Engineer: The target is an acyl-CoA hydrolase from Ferroplasma, or possibly one domain of it: MGKRVSESDVTSEIIVLPGDTNMFGDLYGGRLVEWMDNIGSITAFKHSRKKVVTGSIDNLFFLSPIKLGYIVHLHSFVTYTTKSTMEIEIDVSSENVTTSKSNVTTRAFFTYVALDENGHATEIPEIIPENDIERKRFVDGEKRLELRLQALKSVKADLK

The starting design is a 64-residue minibinder: SRFRLRHASSAVFAALYEEAREAGDEERIQELREAVAESKYGRAFVGMTAEQILNFMVDYYRNN

The two are predicted to dock like this:
């Protein structure tokens, strides 16, 4: 029994406040990651209806600074699933409220693991793409998982 | 085997389908339709026939 992408996607808008920035008025990268993880975990919960934990964060690049008073737009949606994991794409753009100019800041892929009451990985609904854009994202997500597993194997080898 | 084929990646399905069509191998084409219908893609790509799924995969790898 699967769920459509639209059943769990989330959109959020956050104004950059003084407490979110360094002394130069630039949004801390760590604060942005926190916002992304929060919205991504909501999408993961809506899809799985289980406790979720972040398993990985991939392809995160800060392409331009985000300034105090900007509006940050976040859009979070499931791209691909395994038996117990969800890959969630989080698209981030920022808007200068004075000029209304928007810039795409980043696109990242967060992997969440669904857990049962005992803290073990548990089964989740399959993602059901409804159109060719979502089907492309599904195949893209399959390929990213393959690369992620290869990279993880390399990291484990280095730590031994 | 047919059991292994239903677990094939999208890249493998695309390559085999394109090869079978170029060869006019109707038996292989039917085998691939059955395999993809039983695969993760057949379950996930609701509303698509096996042929439509295979064509989507071929187009994906030609354009990406």
């Amino acid at each position: 029994m699967g769920k459509r992408v639209s059943e769990s996607d989330v959109t959020s808008e956050i104004i950059v406040l003084p407490g979110d920035t360094n002394m130069f008025g630039d949004l801390y990268g760590g604060r942005l990651v926190e916002w992304m993880d929060n919205i991504g975990s909501i999408t993961a919960f809506k899809h799985s209806r289980k406790k979720v934990v972040t398993g990985s964060i991939d392809n995160l690049f800060f392409l331009s600074p985000i300034k105090l008073g900007y509006i940050v737009h976040l859009h979070s949606f499931v791209t691909y699933t395994t038996k117990s994991t969800m890959e969630i794409e989080i698209d981030v753009s920022s808007e200068n409220v004075t000029t209304s100019k928007s810039n795409v800041t980043t696109r990242a892929f967060f992997t969440y693991v669904a857990l049962d009451e005992n803290g073990h990985a548990t089964e989740i609904p399959e993602i059901i793409p409804e159109n060719d854009i979502e089907r492309k994202r599904f195949v893209d997500g399959e390929k990213r998982l393959e690369l992620r597993l290869q990279a993880l194997k390399s990291v484990k080898a280095d730590l031994k | 085997s047919r059991f292994r084929l239903r677990h094939a990646s999208s890249a493998v399905f695309a390559a085999l389908y394109e090869e079978a069509r170029e060869a006019g191998d109707e038996e292989r084409i039917q085998e691939l339709r059955e395999a993809v219908a039983e695969s993760k893609y057949g379950r996930a790509f609701v509303g698509m026939t096996a042929e439509q799924i295979l064509n989507f995969m071929v187009d994906y790898y030609r354009n990406n």

Where do they meet?

Analyst: The site takes in the target's helical stretch from D132 to E146, its loop from E126 to P129, and Y80 on a strand. The binder approaches with helices 1, 3 and 4 and the loop after helix 3. All structures and binding changes here are computed predictions, with nothing measured. Each mutant is compared with the reference, the best design up to that point.

Engineer: What does S10Y do to the binder?

Analyst: It is expected to reduce affinity sharply. Serine in helix 1 hydrogen-bonds to the target's E142, whereas the tyrosine mutant cannot be placed reliably on the target. The ring is probably too bulky to keep that close polar contact.

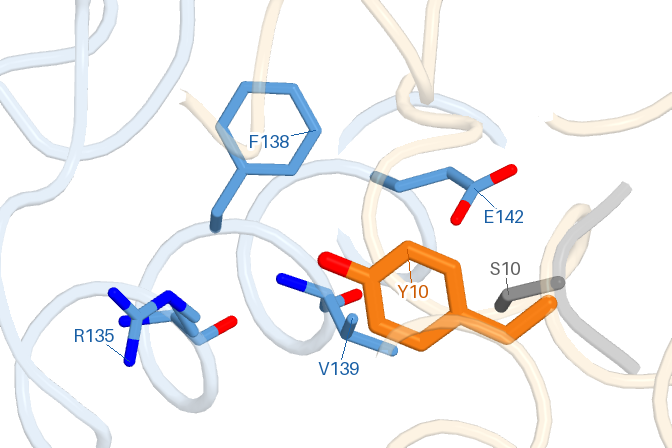
S10Y laid onto the earlier pose near target R135, F138, V139 and E142, with the old side chain gray, the new one orange and target residues blue. Throughout, dashed lines are the polar contacts of just the one model drawn; some don't hold up in repeat predictions, and the text doesn't count them.

Engineer: And E22D?

Analyst: Predicted affinity stays about the same. Neither acid makes lasting contact with the target from this spot in helix 1, and the charge is preserved. The reference keeps E22.

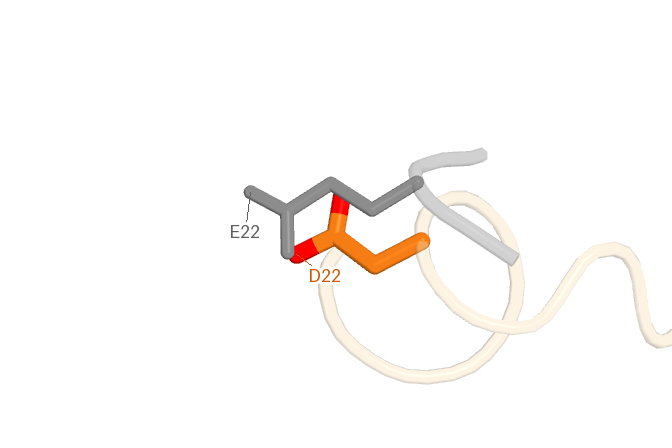
E22D, with no target residue close enough to show.

Engineer: How does M57L fare?

Analyst: This edit is expected to enhance affinity, and it enters the reference. Methionine in helix 4 has no steady contact with the target, while leucine just grazes the target's V139. A less flexible hydrophobic side chain may settle better there, though so light a touch is only a partial explanation.

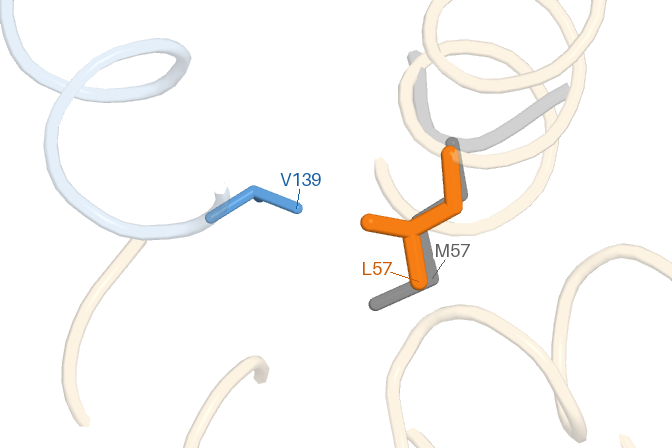
M57L beside target V139.

Engineer: What about F45L?

Analyst: Expect a large reduction in affinity. From the loop after helix 3, phenylalanine rests against the target's P129, R135 and F138. With leucine, no dependable binding arrangement emerges. It is still hydrophobic, but presumably cannot cover that surface as a flat ring does.

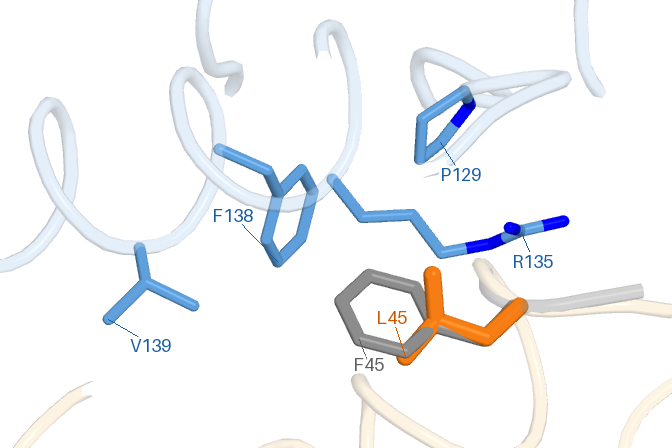
F45L overlaid on the earlier pose, with target P129, R135, F138 and V139.

Engineer: What comes of E27D?

Analyst: No real change in affinity is expected. This helix 2 position does not engage the target with either side chain, so shortening it seems to matter little. E27 stays.

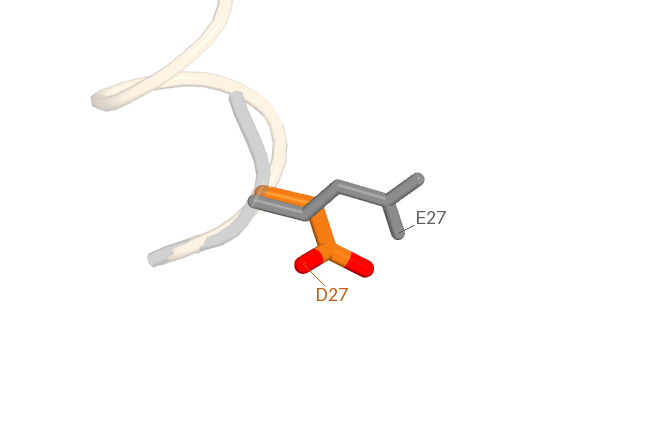
E27D, with no target residue within drawing range.

Engineer: And Y60E?

Analyst: It is expected to reduce affinity greatly. The helix 4 tyrosine lies against the target's K136, V139, D140 and K143 and hydrogen-bonds to D140. The mutant's position on the target is uncertain. Although lysines are nearby, glutamate gives up the ring and would bring negative charge toward D140, both plausible costs.

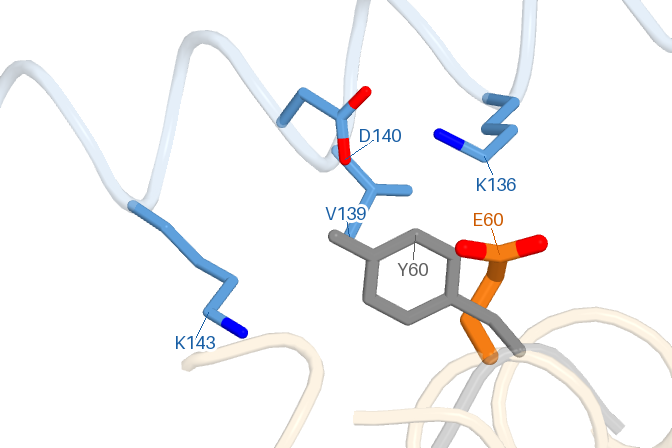
Y60E set onto the earlier pose, with target K136, V139, D140 and K143.

Engineer: What happens with Y41F?

Analyst: Enhanced affinity is expected, so the reference now carries Y41F/M57L. Tyrosine in helix 3 packs against the target's F138 and hydrogen-bonds to E142. Phenylalanine loses that bond but packs against both residues. The ring appears to be what counts, and the hydroxyl may not repay the cost of shedding its water.

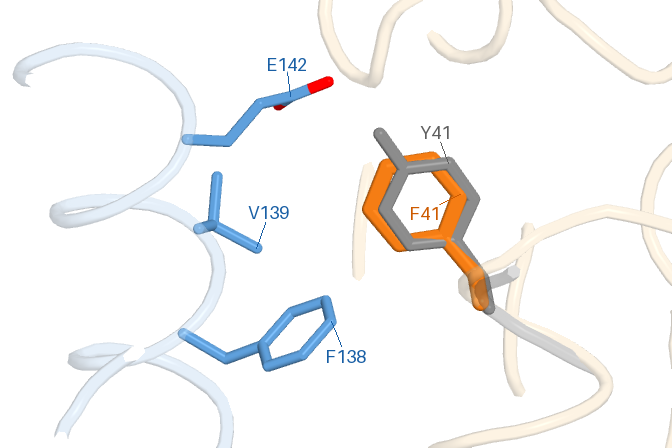
Y41F with target F138, V139 and E142.

Engineer: How about V46T?

Analyst: Affinity is expected to fall steeply. Valine, in the loop after helix 3, leans on the target's I128. Threonine keeps no steady contact, and the binder shifts on the target. The two are similar in shape, which suggests that a hydroxyl in place of a methyl spoils a hydrophobic contact.

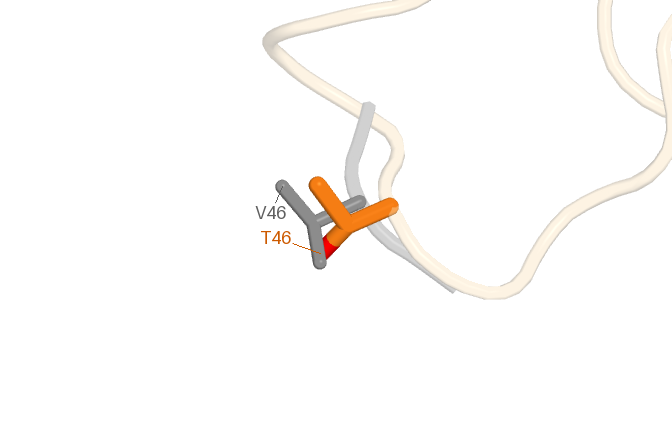
V46T, with the old binder laid onto the new pose and no target residue near enough to draw.

Engineer: What does F45E give?

Analyst: A large reduction in expected affinity. The ring's packing against the target's P129, R135 and F138 gives way to an unresolved binding mode. Glutamate could in principle pair with R135, but that apparently cannot replace a broad nonpolar surface.

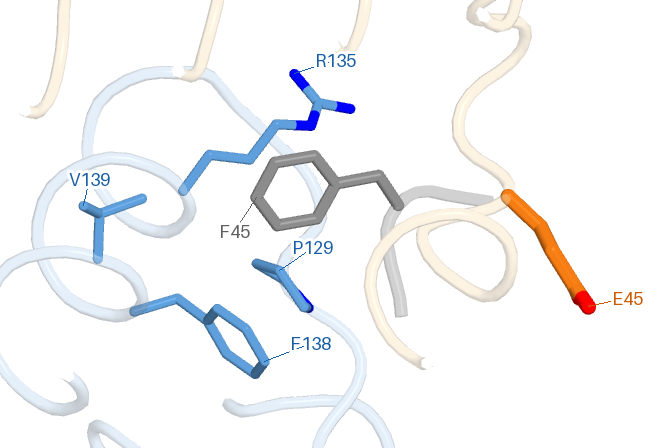
F45E placed on the earlier pose, with target P129, R135, F138 and V139.

Engineer: And S10N?

Analyst: The edit is expected to reduce affinity markedly. In the current reference, S10 hydrogen-bonds to the target's E142 through both backbone and side chain. Asparagine can donate hydrogen bonds too, yet this mutant has no trustworthy placement. Taken with S10Y, that suggests serine's small size matters along with its polarity.

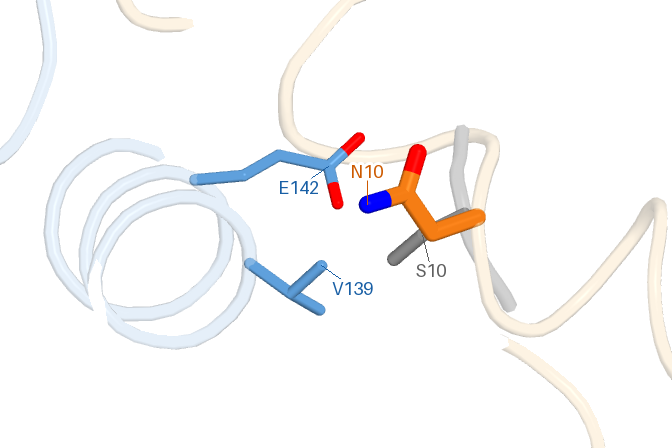
S10N superimposed on the earlier pose, with target V139 and E142.

Engineer: What is the effect of S9R?

Analyst: Predicted affinity drops a long way. This serine, in the loop just before helix 1, only brushes the target's E142 and E146. Arginine looks complementary to those acids, but the complex is no longer predicted with confidence. A long side chain might disturb how the neighboring S10 meets E142.

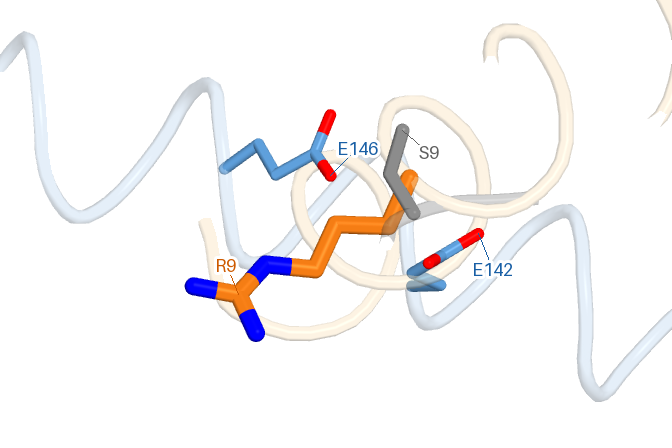
S9R laid onto the earlier pose, with target E142 and E146.

Engineer: How does A35G turn out?

Analyst: It is expected to reduce affinity severely. Alanine in helix 2 has no steady target contact, so the interface does not explain why the mutant lacks a reliable pose. Glycine tends to destabilize helices and may loosen the binder's own fold.

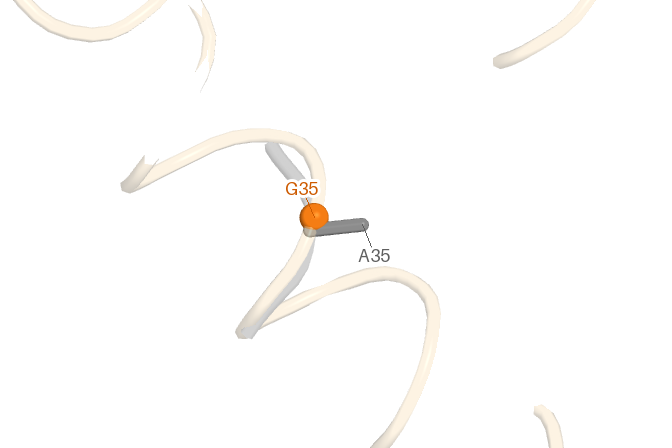
A35G overlaid on the earlier pose, with no target residue close enough to appear.

Engineer: And S9Y?

Analyst: A steep loss of affinity is expected. Serine's light touch on the target's E142 and E146 is replaced by no dependable arrangement. Arginine and tyrosine differ in charge but are both large, so crowding is a reasonable inference.

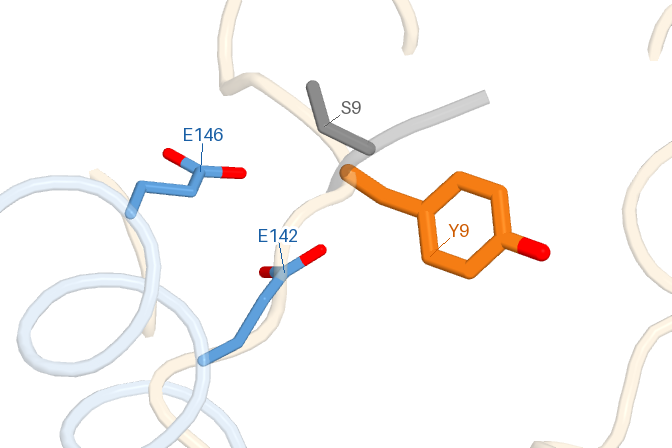
S9Y set onto the earlier pose, with target E142 and E146.

Engineer: What about F45W?

Analyst: Tryptophan is expected to reduce affinity heavily. Phenylalanine fits against the target's P129, R135 and F138, but the larger ring leaves the binder's placement in doubt. Since leucine and glutamate also fare badly, the position seems to need phenylalanine's particular size and shape.

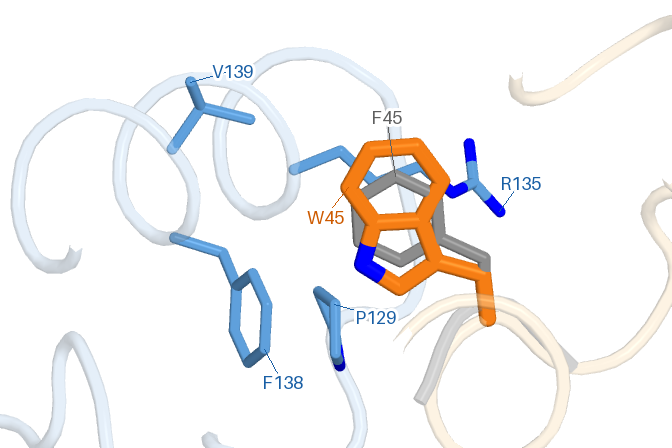
F45W placed on the earlier pose, with target P129, R135, F138 and V139.

Engineer: What does F56M do?

Analyst: It is expected to reduce affinity, though less drastically. Phenylalanine in helix 4 contacts the target's D132 and R135, while methionine keeps only R135. The ring probably covers more of these side chains than a slender, flexible one can. F56 stays.

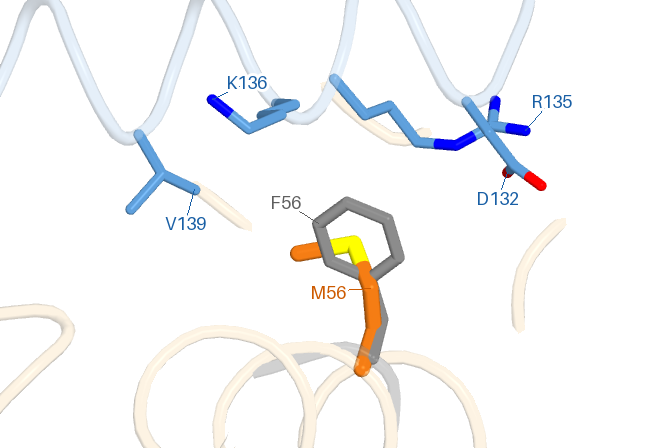
F56M with target D132, R135, K136 and V139.

Engineer: And K40R?

Analyst: Affinity is expected to be essentially unchanged. Lysine in helix 3 hydrogen-bonds to the target's Y80 and lies against E142, forming a salt bridge. Arginine keeps the bridge and packs against Y80 instead. Either positive side chain seems to serve, and the reference retains lysine.

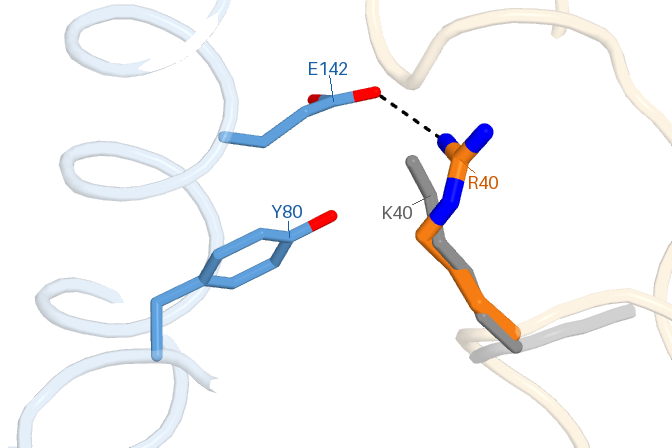
K40R with target Y80 and E142.

Engineer: How does L57I compare?

Analyst: A large reduction in affinity is expected. Leucine grazes the target's V139, whereas the isoleucine mutant finds no convincing pose. That slight contact hardly accounts for the difference. Isoleucine branches next to the backbone, which may suit helix 4 or its packing less well than leucine or methionine does.

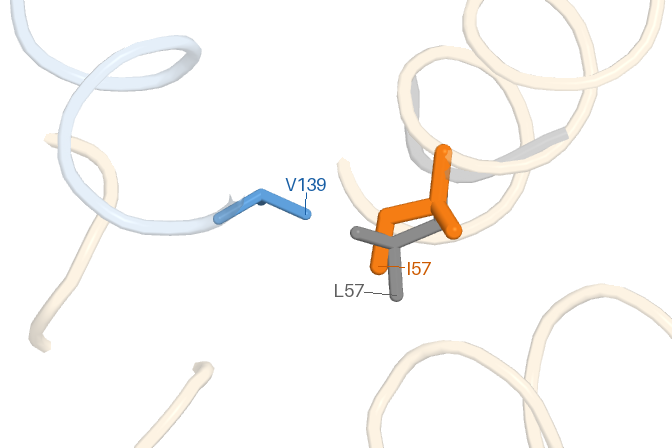
L57I superimposed on the earlier pose, with target V139.

Engineer: What comes of V12T?

Analyst: It is expected to enhance affinity, and it joins the reference. Neither valine nor threonine at this helix 1 position holds a contact with the target, so the contacts leave the gain unexplained. An indirect effect on the nearby S10 is possible, but speculative.

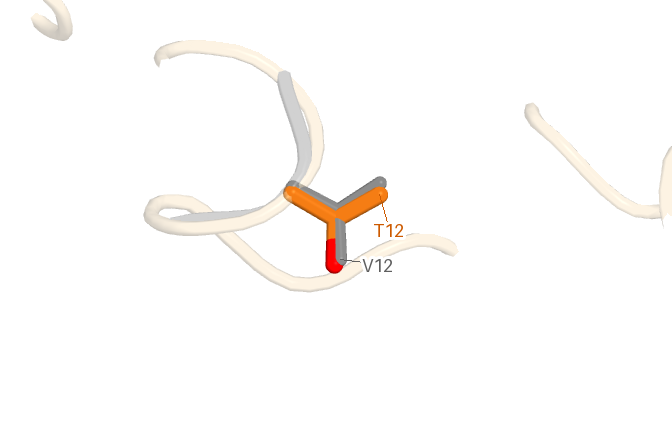
V12T, with no target residue near enough to show.

Engineer: Which design comes out best overall?

Analyst: V12T/Y41F/M57L, which has a confidently modelled interface and is expected to enhance affinity greatly over the start. Its sequence is: SRFRLRHASSATFAALYEEAREAGDEERIQELREAVAESKFGRAFVGMTAEQILNFLVDYYRNN

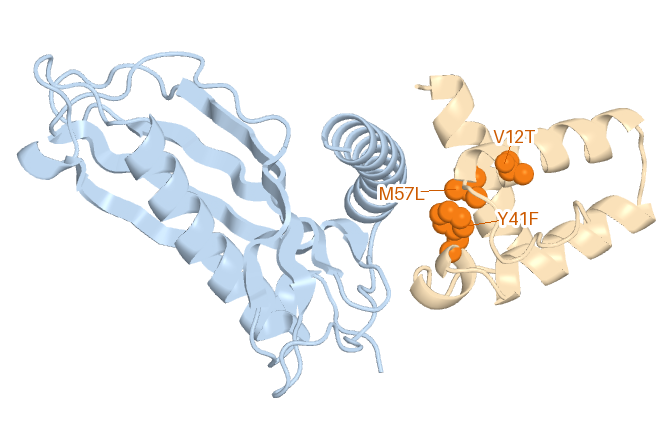
The whole final complex, target pale blue and binder pale orange, with side chains changed from the start as orange spheres.

Engineer: So what does this target want from a binder?

Analyst: The predictions favor closely fitted rings along the target's helical stretch: binder F45 against P129, R135 and F138, F41 against F138 and E142, F56 against D132 and R135, and Y60 across K136, V139 and K143, hydrogen-bonded to D140. They also favor nonpolar valine at binder position 46 for the target's I128, and leucine at 57. The target's E142 is best met by a small serine at 10 and a positive side chain at 40. Threonine at 12 is preferred for unclear reasons.

The binder's R43 forms a salt bridge with the target's E126, while its A44, M48 and Y61 rest on the target's F138, R135 and K143 respectively, but their preferences are untested.

The predictions argue against larger side chains at binder positions 9 and 10, replacing the rings at 45, 56 or 60, a hydroxyl at 46, isoleucine at 57 and glycine at 35. Shortening the acids at 22 and 27 offers no expected gain.